# Changing a minibinder against a PhiE125 gp8 family phage protein

A lone histidine sits among the prolines of a largely hydrophobic loop in the target, a PhiE125 gp8 family phage protein from Acetobacteraceae.

Target sequence: MPTTLVLRVKTPPQRKAISLGFAKRHLRIDHDDDDDLLRTYIRAATSWVEKFTGRALITTEYTMAIGDQPIANAWPMTPSPLLVLPLAYSWPPMHPRPYRLLRAPFQTFGGIQVIDPEGATETLSPTDYWLDVASEPARFSMTGSFGLLRGRHLLVTFTAGYGDTHKQIPADIRLAIAMLTAYIYENRGDMTMEAMPDWAEAMLFNYRLVWFGA

Starting binder: SYEFMLFLVKQYGLEPALPEAERLYEKAKDYAEKIKKEKGLSDEKAELILQLSLIFIFYAYKYYYELTKDKEMAYRLTIGYIPIYIEWFVEKL

Modelled complex:
């Protein structure tokens, strides 16, 4: 496929989104026998929430790799006196569109590296791109000759999250993580669960990122 | 060719950014001439390619101008599309 997009954690969060003690109180566990197991379930529940919402919870540094040419975008059907009723295949496929950062809320931008097919790298100056952090997700576009990838890759570094401590995470997200931890714990013999329960999706729905304006 | 550029400026409502539109036009014209020589294109085919490309180049400029509210930033975001659109029409025509 002409477009490759990979998100990787460069610097993991330094803290958990909820404490072991909070999870144990939610489950009414008064012993330590399952502590390591519960830590794993907190990590799993946190990961589910992050993937479902597109949000980092505790501050996390990411690297986003963008390879090849973008997938062709359909031109808008908005009327123009200059455009005769176009068919998508009869017009250039490259509609102007910013790249979106795959995790929110945005904190800091770590920059863009361009990697050519031979592996040589170039770090872009801030004047080589436009960054919009007022939108969520945050987005960027490149200026000049960098607008054309031509087999080059982008490596974009940024941080996202609500902050360095669990108290900065919205309380309903923290509750969802605790409830998902309990759900996993109560079903710990069934490791085939891949879908988030409907009740968790309902709790988290308003936190999901909007990836398209229309 | 210059008259067509002025027509597009009016059709897209880009009169406030005429200097930037002129810069885009000159860059597109220079690139189209480069490709004409490299590919051995007729004057008529090169002109058609330029005119079709300008429709999309100025659409992209209008998009970025509305998005950024910044004439110079929109220019800088748009100039990279010039070779993309011209090369595409060279291949298709």
């Amino acid at each position: 496929m002409p477009t490759t997009l990979v998100l990787r954690v460069k610097t993991p969060p330094q803290r958990k989104a909820i404490s072991l003690g909070f999870a144990k109180r939610h489950l009414r566990i008064d012993h330590d026998d399952d502590d390591d197991l519960l830590r794993t379930y907190i990590r799993a529940a946190t990961s589910w929430v992050e993937k479902f919402t597109g949000r980092a919870l505790i501050t996390t540094e990411y690297t986003m790799a963008i390879g090849d040419q973008p997938i062709a975008n359909a031109w808008p059907m908005t009327p123009s006196p200059l455009l005769v009723l176009p068919l998508a295949y009869s017009w250039p496929p490259m509609h102007p569109r910013p790249y979106r950062l795959l995790r929110a809320p945005f904190q800091t931008f770590g920059g863009i590296q361009v990697i050519d097919p031979e592996g040589a790298t170039e770090t872009l100056s801030p004047t080589d791109y436009w960054l919009d952090v007022a939108s969520e997700p945050a987005r960027f576009s490149m200026t000049g000759s960098f607008g054309l990838l031509r087999g080059r890759h982008l490596l974009v570094t940024f941080t996202a999250g609500y902050g360095d401590t669990h108290k900065q995470i919205p309380a309903d997200i923290r509750l969802a993580i605790a409830m998902l931890t309990a759900y996993i714990y109560e079903n710990r013999g069934d490791m085939t669960m891949e879908a988030m329960p409907d009740w968790a999706e309902a709790m988290l729905f308003n936190y999901r990122l909007v990836w398209f304006g229309a | 060719s210059y008259e067509f550029m002025l027509f597009l400026v009016k059709q897209y409502g880009l009169e406030p950014a005429l200097p930037e539109a002129e810069r885009l036009y000159e860059k597109a014209k220079d690139y189209a001439e480069k490709i004409k020589k490299e590919k051995g294109l007729s004057d008529e085919k090169a002109e058609l390619i330029l005119q079709l490309s300008l429709i999309f180049i100025f659409y992209a400029y209008k998009y970025y101008y509305e998005l950024t509210k910044d004439k110079e930033m929109a220019y800088r975001l748009t100039i990279g599309y010039i070779p993309i659109y011209i090369e595409w029409f060279v291949e298709k025509l």

The binder meets the target mainly through helices 3 and 4. Each mutant is built on the running best and compared with it. Changed residues belong to the binder, and the partners they touch belong to the target. Nothing here is measured in a lab: structures and outcomes are all computed.

## Tyr63 to Asn, Tyr81 to Val

Q: Do these changes damage the interface?

A: No, predicted binding improves. On helix 3, Tyr63 lies against the target's Pro96 and Pro98, whereas Asn hydrogen-bonds to His95. On helix 4, Val81 only grazes His95 and Pro96, where Tyr rested on Pro96. Smaller side chains may make room for the histidine. Both changes carry forward.

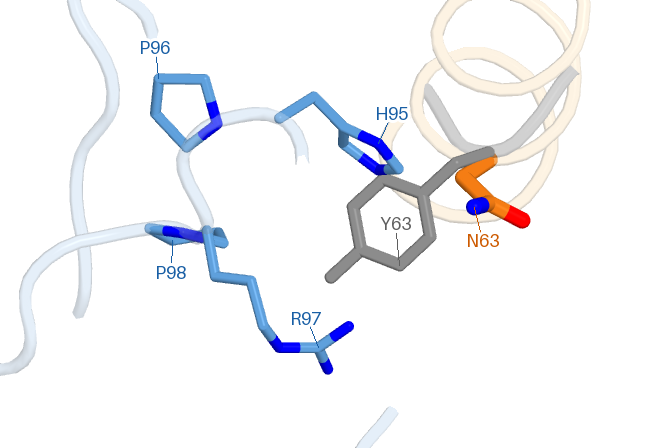
Tyr63 to Asn, with the old side chain gray, the new one orange and target residues His95 to Pro98 blue. Here and below, any dashes link polar atoms that lie close in one sampled model; a bond that most other predictions lack is treated as absent in the text.

## Tyr12 to Phe, Tyr59 to Asp

Q: Does this pair hurt or help binding?

A: It is predicted to hurt, and is dropped. Position 12, on helix 1, loses the target's Leu82. Asp59, on helix 3, trades Trp75, Pro79 and His95 for Met77. A charge may suit this greasy patch poorly.

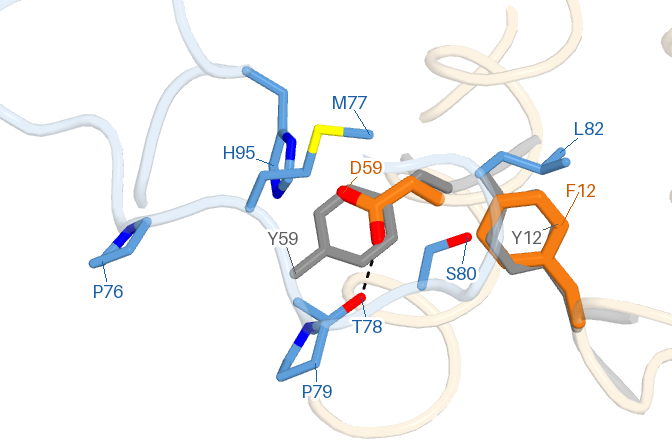
Tyr59 to Asp and Tyr12 to Phe near the target's Met77, Pro79 and Leu82.

## Tyr59 to Leu, Leu67 to Met

Q: Is binding lost with Tyr59 to Leu and Leu67 to Met?

A: No, a gain is predicted. Leu59 keeps the target's Trp75 and Pro79 but leaves His95. Met67, on helix 3, meets Pro98 and Trp130 as Leu did. The contacts do not explain the gain. This becomes the running best.

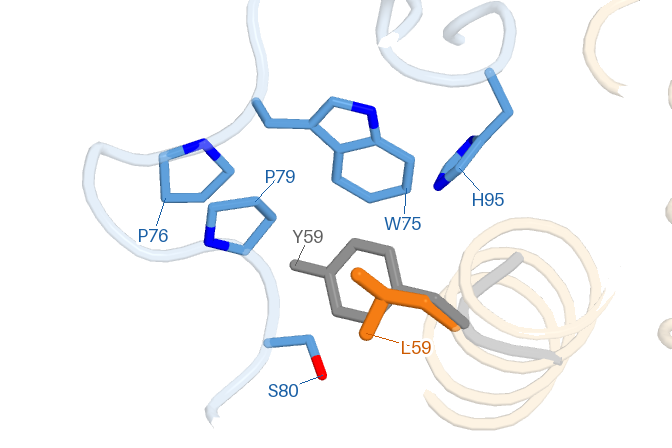
Tyr59 to Leu beside the target's Trp75, Pro79 and His95.

## Gln11 to Ala, Ala60 to Val

Q: Does this mutant hold the target as well as before?

A: No, its modelled hold is far weaker, and it is dropped. Ala11 brushes the target's Leu82, where Gln had no lasting partner. Position 60 still meets His95, but the binder shifts, and its Phe56 loses Trp91. Branched valine may crowd the loop.

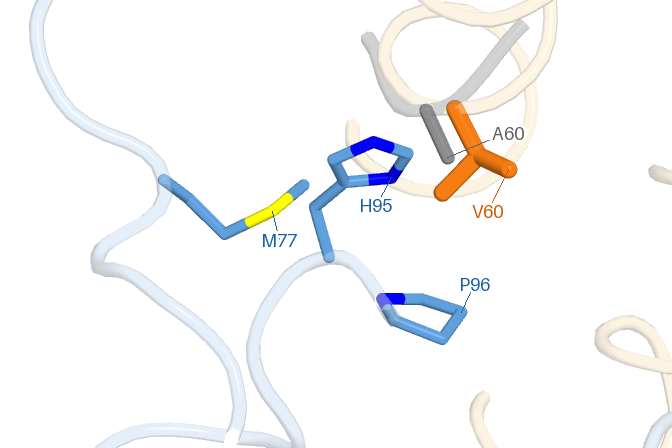
Ala60 to Val near the target's Met77, His95 and Pro96.

## Leu52 to Val, Leu77 to Phe

Q: Should I expect these changes to boost binding?

A: No, expect a decline. Shortening position 52 loses the target's Leu85. On helix 4, Phe77 keeps Trp130 and Thr143, leaves Ser141 and adds neighbours including Asp128 and Tyr129. The binder shifts, perhaps to fit the ring. Neither change is kept.

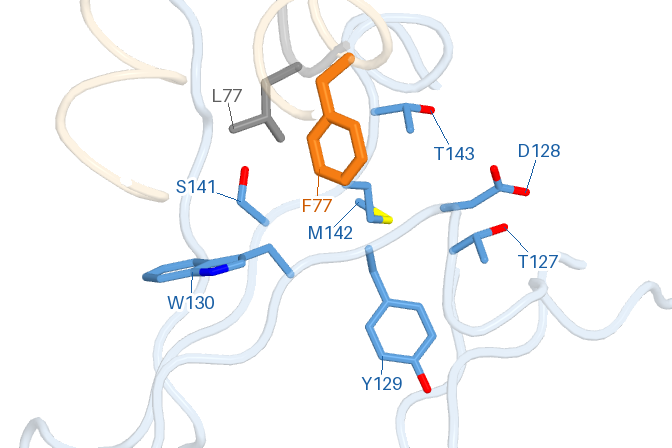
Leu77 to Phe among the target's Asp128, Tyr129, Trp130 and Thr143.

## Met67 to Leu, Val81 to Tyr

Q: Does restoring these starting residues damage the interface?

A: Yes, predicted binding suffers greatly. Leu67 adds the target's Trp75 to Pro98 and Trp130. Tyr81 reaches beyond His95 and Pro96 to Gly147 and Leu148, while the binder's Phe56 and Leu59 lose Trp75. Bulk at 81 may disturb the fit despite its extra contacts. The running best stands.

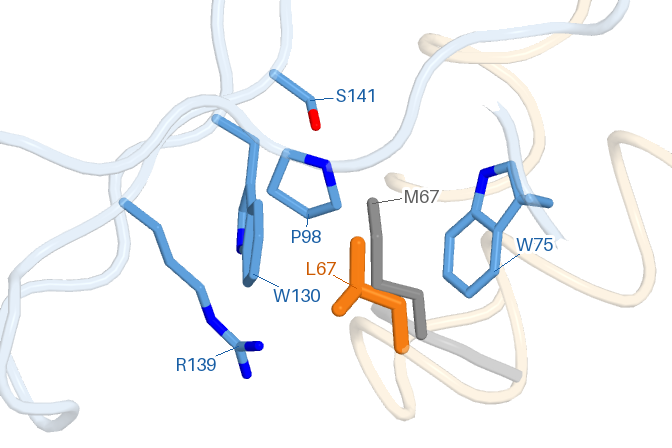
Met67 to Leu beside the target's Trp75, Pro98 and Trp130.

## Met67 to Val, Ile84 to Leu

Q: Do these changes hurt or help?

A: They help predicted binding, and both carry forward. Val67 keeps the target's Trp130 and swaps Pro98 for Trp75. On helix 4, Leu84 keeps Leu148 and exchanges Ile71 and Pro96 for His95. Both remain hydrophobic, so the gain may come from shape.

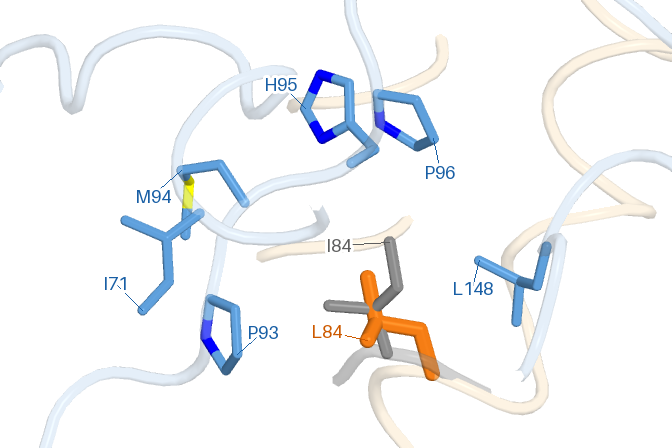
Ile84 to Leu near the target's Ile71, His95 and Leu148.

## Gly80 to His, Leu84 to Asn

Q: Is binding lost with Gly80 to His and Leu84 to Asn?

A: Yes, predicted binding falls sharply, leaving no reliable complex. Gly80 lies close to the target's Gly144, Gly147 and Leu148, where histidine may not fit. Polar Asn84 probably replaces leucine poorly against Leu148. Both changes are dropped.

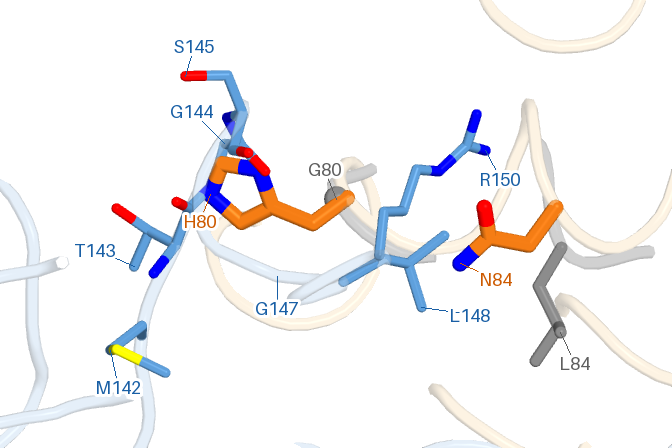
Leu84 to Asn and Gly80 to His, laid onto the earlier pose near the target's Gly144, Gly147 and Leu148.

## Tyr64 to Gln, Gly80 to Ser

Q: Does this mutant still hold on as well?

A: No, it is predicted to hold far less well, and its placement is uncertain. Tyr64, on helix 3, touches the target's Trp75 and His95 and hydrogen-bonds to the Pro96 backbone. Losing that ring, crowding position 80, or both could be responsible. Neither change stays.

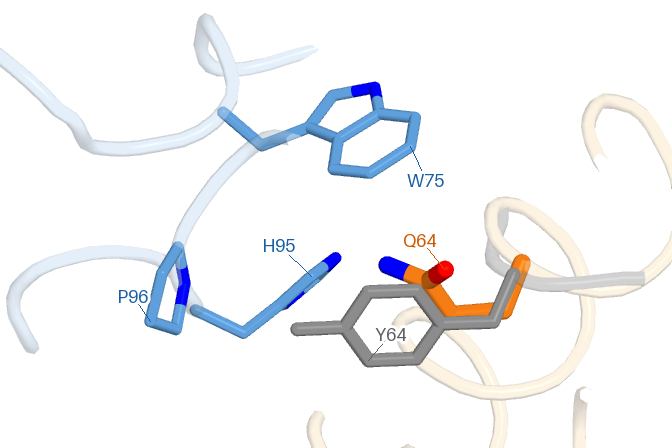
Tyr64 to Gln, overlaid on the earlier pose beside the target's Trp75, His95 and Pro96.

## Phe56 to Tyr, Arg76 to Glu

Q: Should I expect a boost from this pair?

A: No, expect a steep decline, with no dependable structure to inspect. Phe56 nestles against the target's Trp91, Pro92 and Met94, where a hydroxyl may be unwelcome. Arg76 hydrogen-bonds to the Thr127 backbone, a role glutamate is unlikely to fill. The pair is discarded.

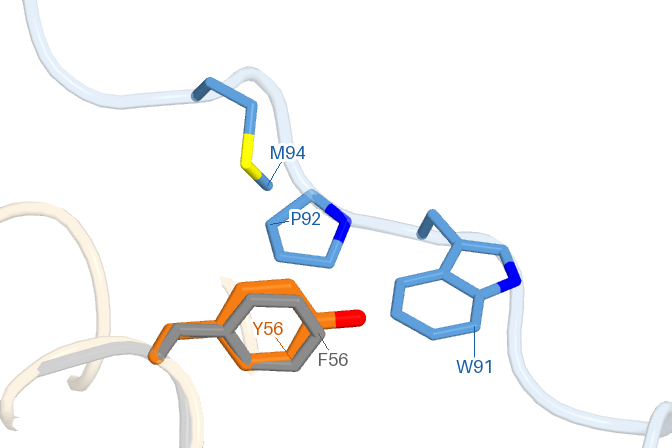
Phe56 to Tyr, placed on the earlier pose by the target's Trp91, Pro92 and Met94.

## Leu77 to Ser, Gly80 to Tyr

Q: Would these changes damage the interface?

A: Yes, computed binding suffers badly, and no convincing arrangement emerges. Serine probably cannot reproduce Leu77's packing against the target's Ser141, Met142 and Thr143, while Tyr80 may collide with the adjoining loop. The running best stands.

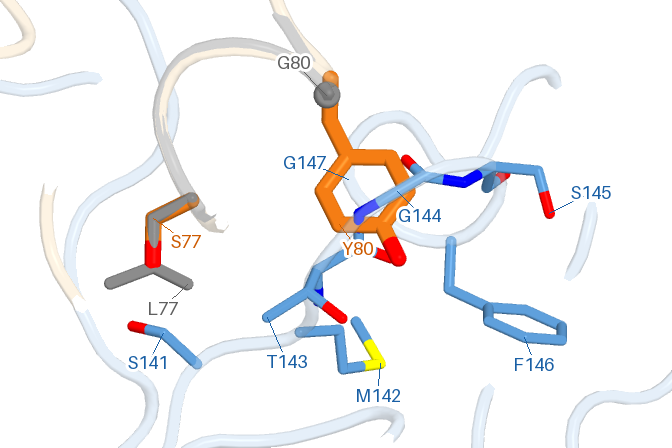
Leu77 to Ser and Gly80 to Tyr, laid onto the earlier pose along target residues Ser141 to Gly147.

## Phe7 to Tyr, Val81 to Glu

Q: Does this combination hurt or help?

A: It hurts predicted binding severely, and the binder cannot be placed reliably. Phe7 rests on the target's Leu82, and Val81 on His95 and Leu148. Both changes add polarity, and burying a charge at 81 may be costly. Neither is kept.

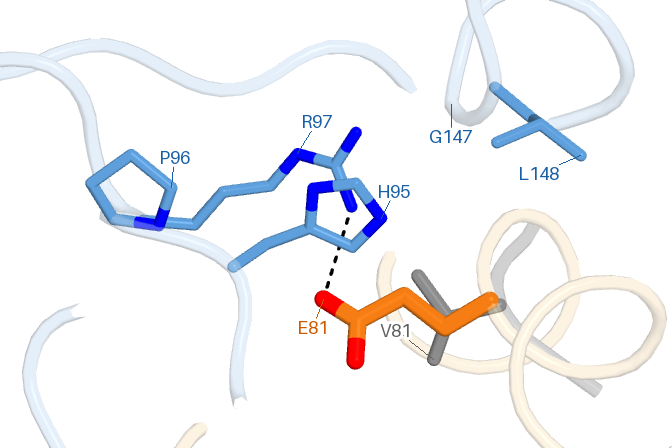
Val81 to Glu near the target's His95, Pro96 and Leu148.

## Asn63 to Tyr, Met73 to Lys

Q: Is binding lost with Asn63 to Tyr and Met73 to Lys?

A: Yes, a large loss is predicted, and both are dropped. Tyr63 spreads across the target's Met94, His95, Arg97 and Pro98 but lacks asparagine's hydrogen bond to His95. Lys73 still touches Trp130, now bringing a charge. Either could matter.

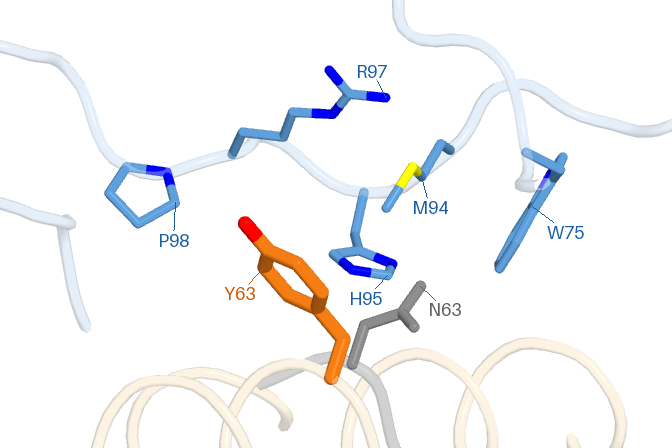
Asn63 to Tyr beside the target's Trp75, Met94, His95 and Pro98.

## Pro83 to Trp, Leu84 to Phe

Q: Does this mutant keep as good a hold?

A: No, its predicted hold weakens, so it is set aside. Trp83 presses on the target's Leu148 and Arg150, which proline only skimmed. Phe84 trades His95 for Ile71 and Pro93, and the binder's Val81 and Tyr85 also lose contacts with His95. The rings may disrupt the histidine's surroundings.

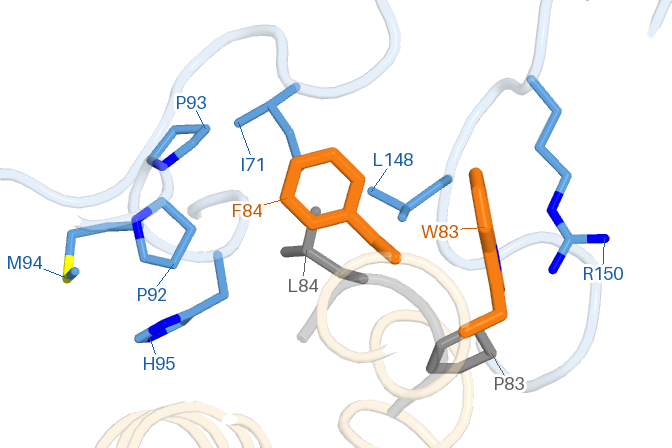
Leu84 to Phe and Pro83 to Trp near the target's Pro93, His95, Leu148 and Arg150.

## Leu48 to Ile, Val67 to Leu

Q: Should I expect these changes to strengthen binding?

A: No, expect about the same. Position 48 has no steady partner either way. Leu67 keeps the target's Trp75 and Trp130 and adds Pro98, suggesting some tolerance for size here. The running best stays.

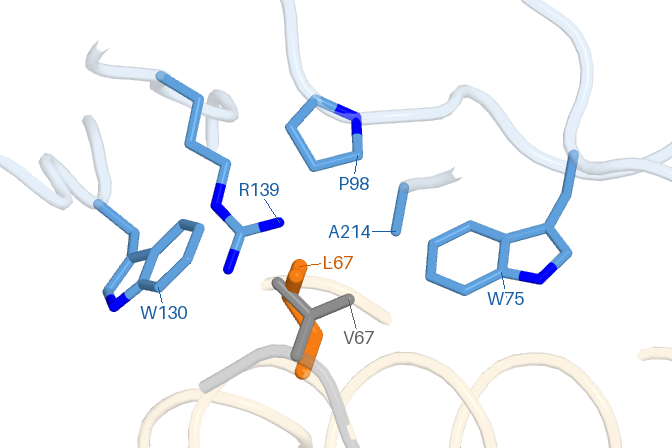
Val67 to Leu beside the target's Trp75, Pro98 and Trp130.

## What this target wants

The overall best carries Tyr59 to Leu, Tyr63 to Asn, Leu67 to Val, Tyr81 to Val and Ile84 to Leu. Its interface is confidently modelled, and its predicted binding is far better than the starting binder's.

Final binder: SYEFMLFLVKQYGLEPALPEAERLYEKAKDYAEKIKKEKGLSDEKAELILQLSLIFIFLAYKNYYEVTKDKEMAYRLTIGVIPLYIEWFVEKL

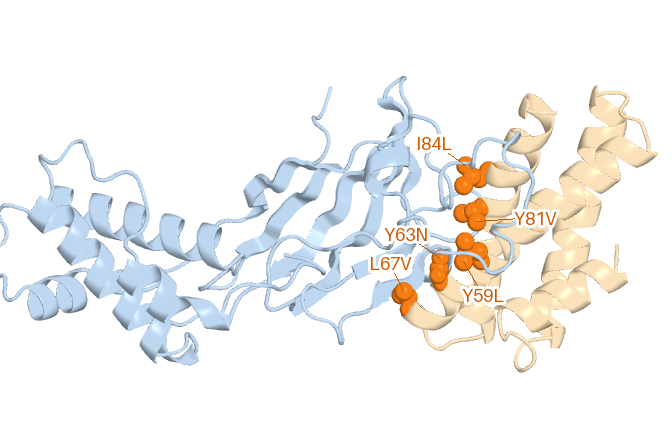
The final complex, with the target pale blue, the binder pale orange and changed side chains as orange spheres.

Because changes come in pairs, preferences at single positions are inferences. The predictions favor surrounding the target's His95 with compact or aliphatic binder residues (Ala60, Val81, Leu84), the ring of Tyr64, and hydrogen bonds from Asn63 and Tyr85.

The favored binder also covers the target's Pro92 with aromatic Phe56, Trp88 and Phe89, and its Trp130 with hydrophobic Val67 and Met73. It keeps leucines at 52, 59 and 77 and glycine at 80. Its Arg76 bonds to the target's Thr127 backbone, and its Glu87 forms a salt bridge with Arg150.

The predictions argue against extra bulk at binder positions 60, 63 and 80, against aromatic or polar side chains at 77, 81 and 84, and against acids at 59 and 76. They appear to reward a close fit around the histidine more than added contacts.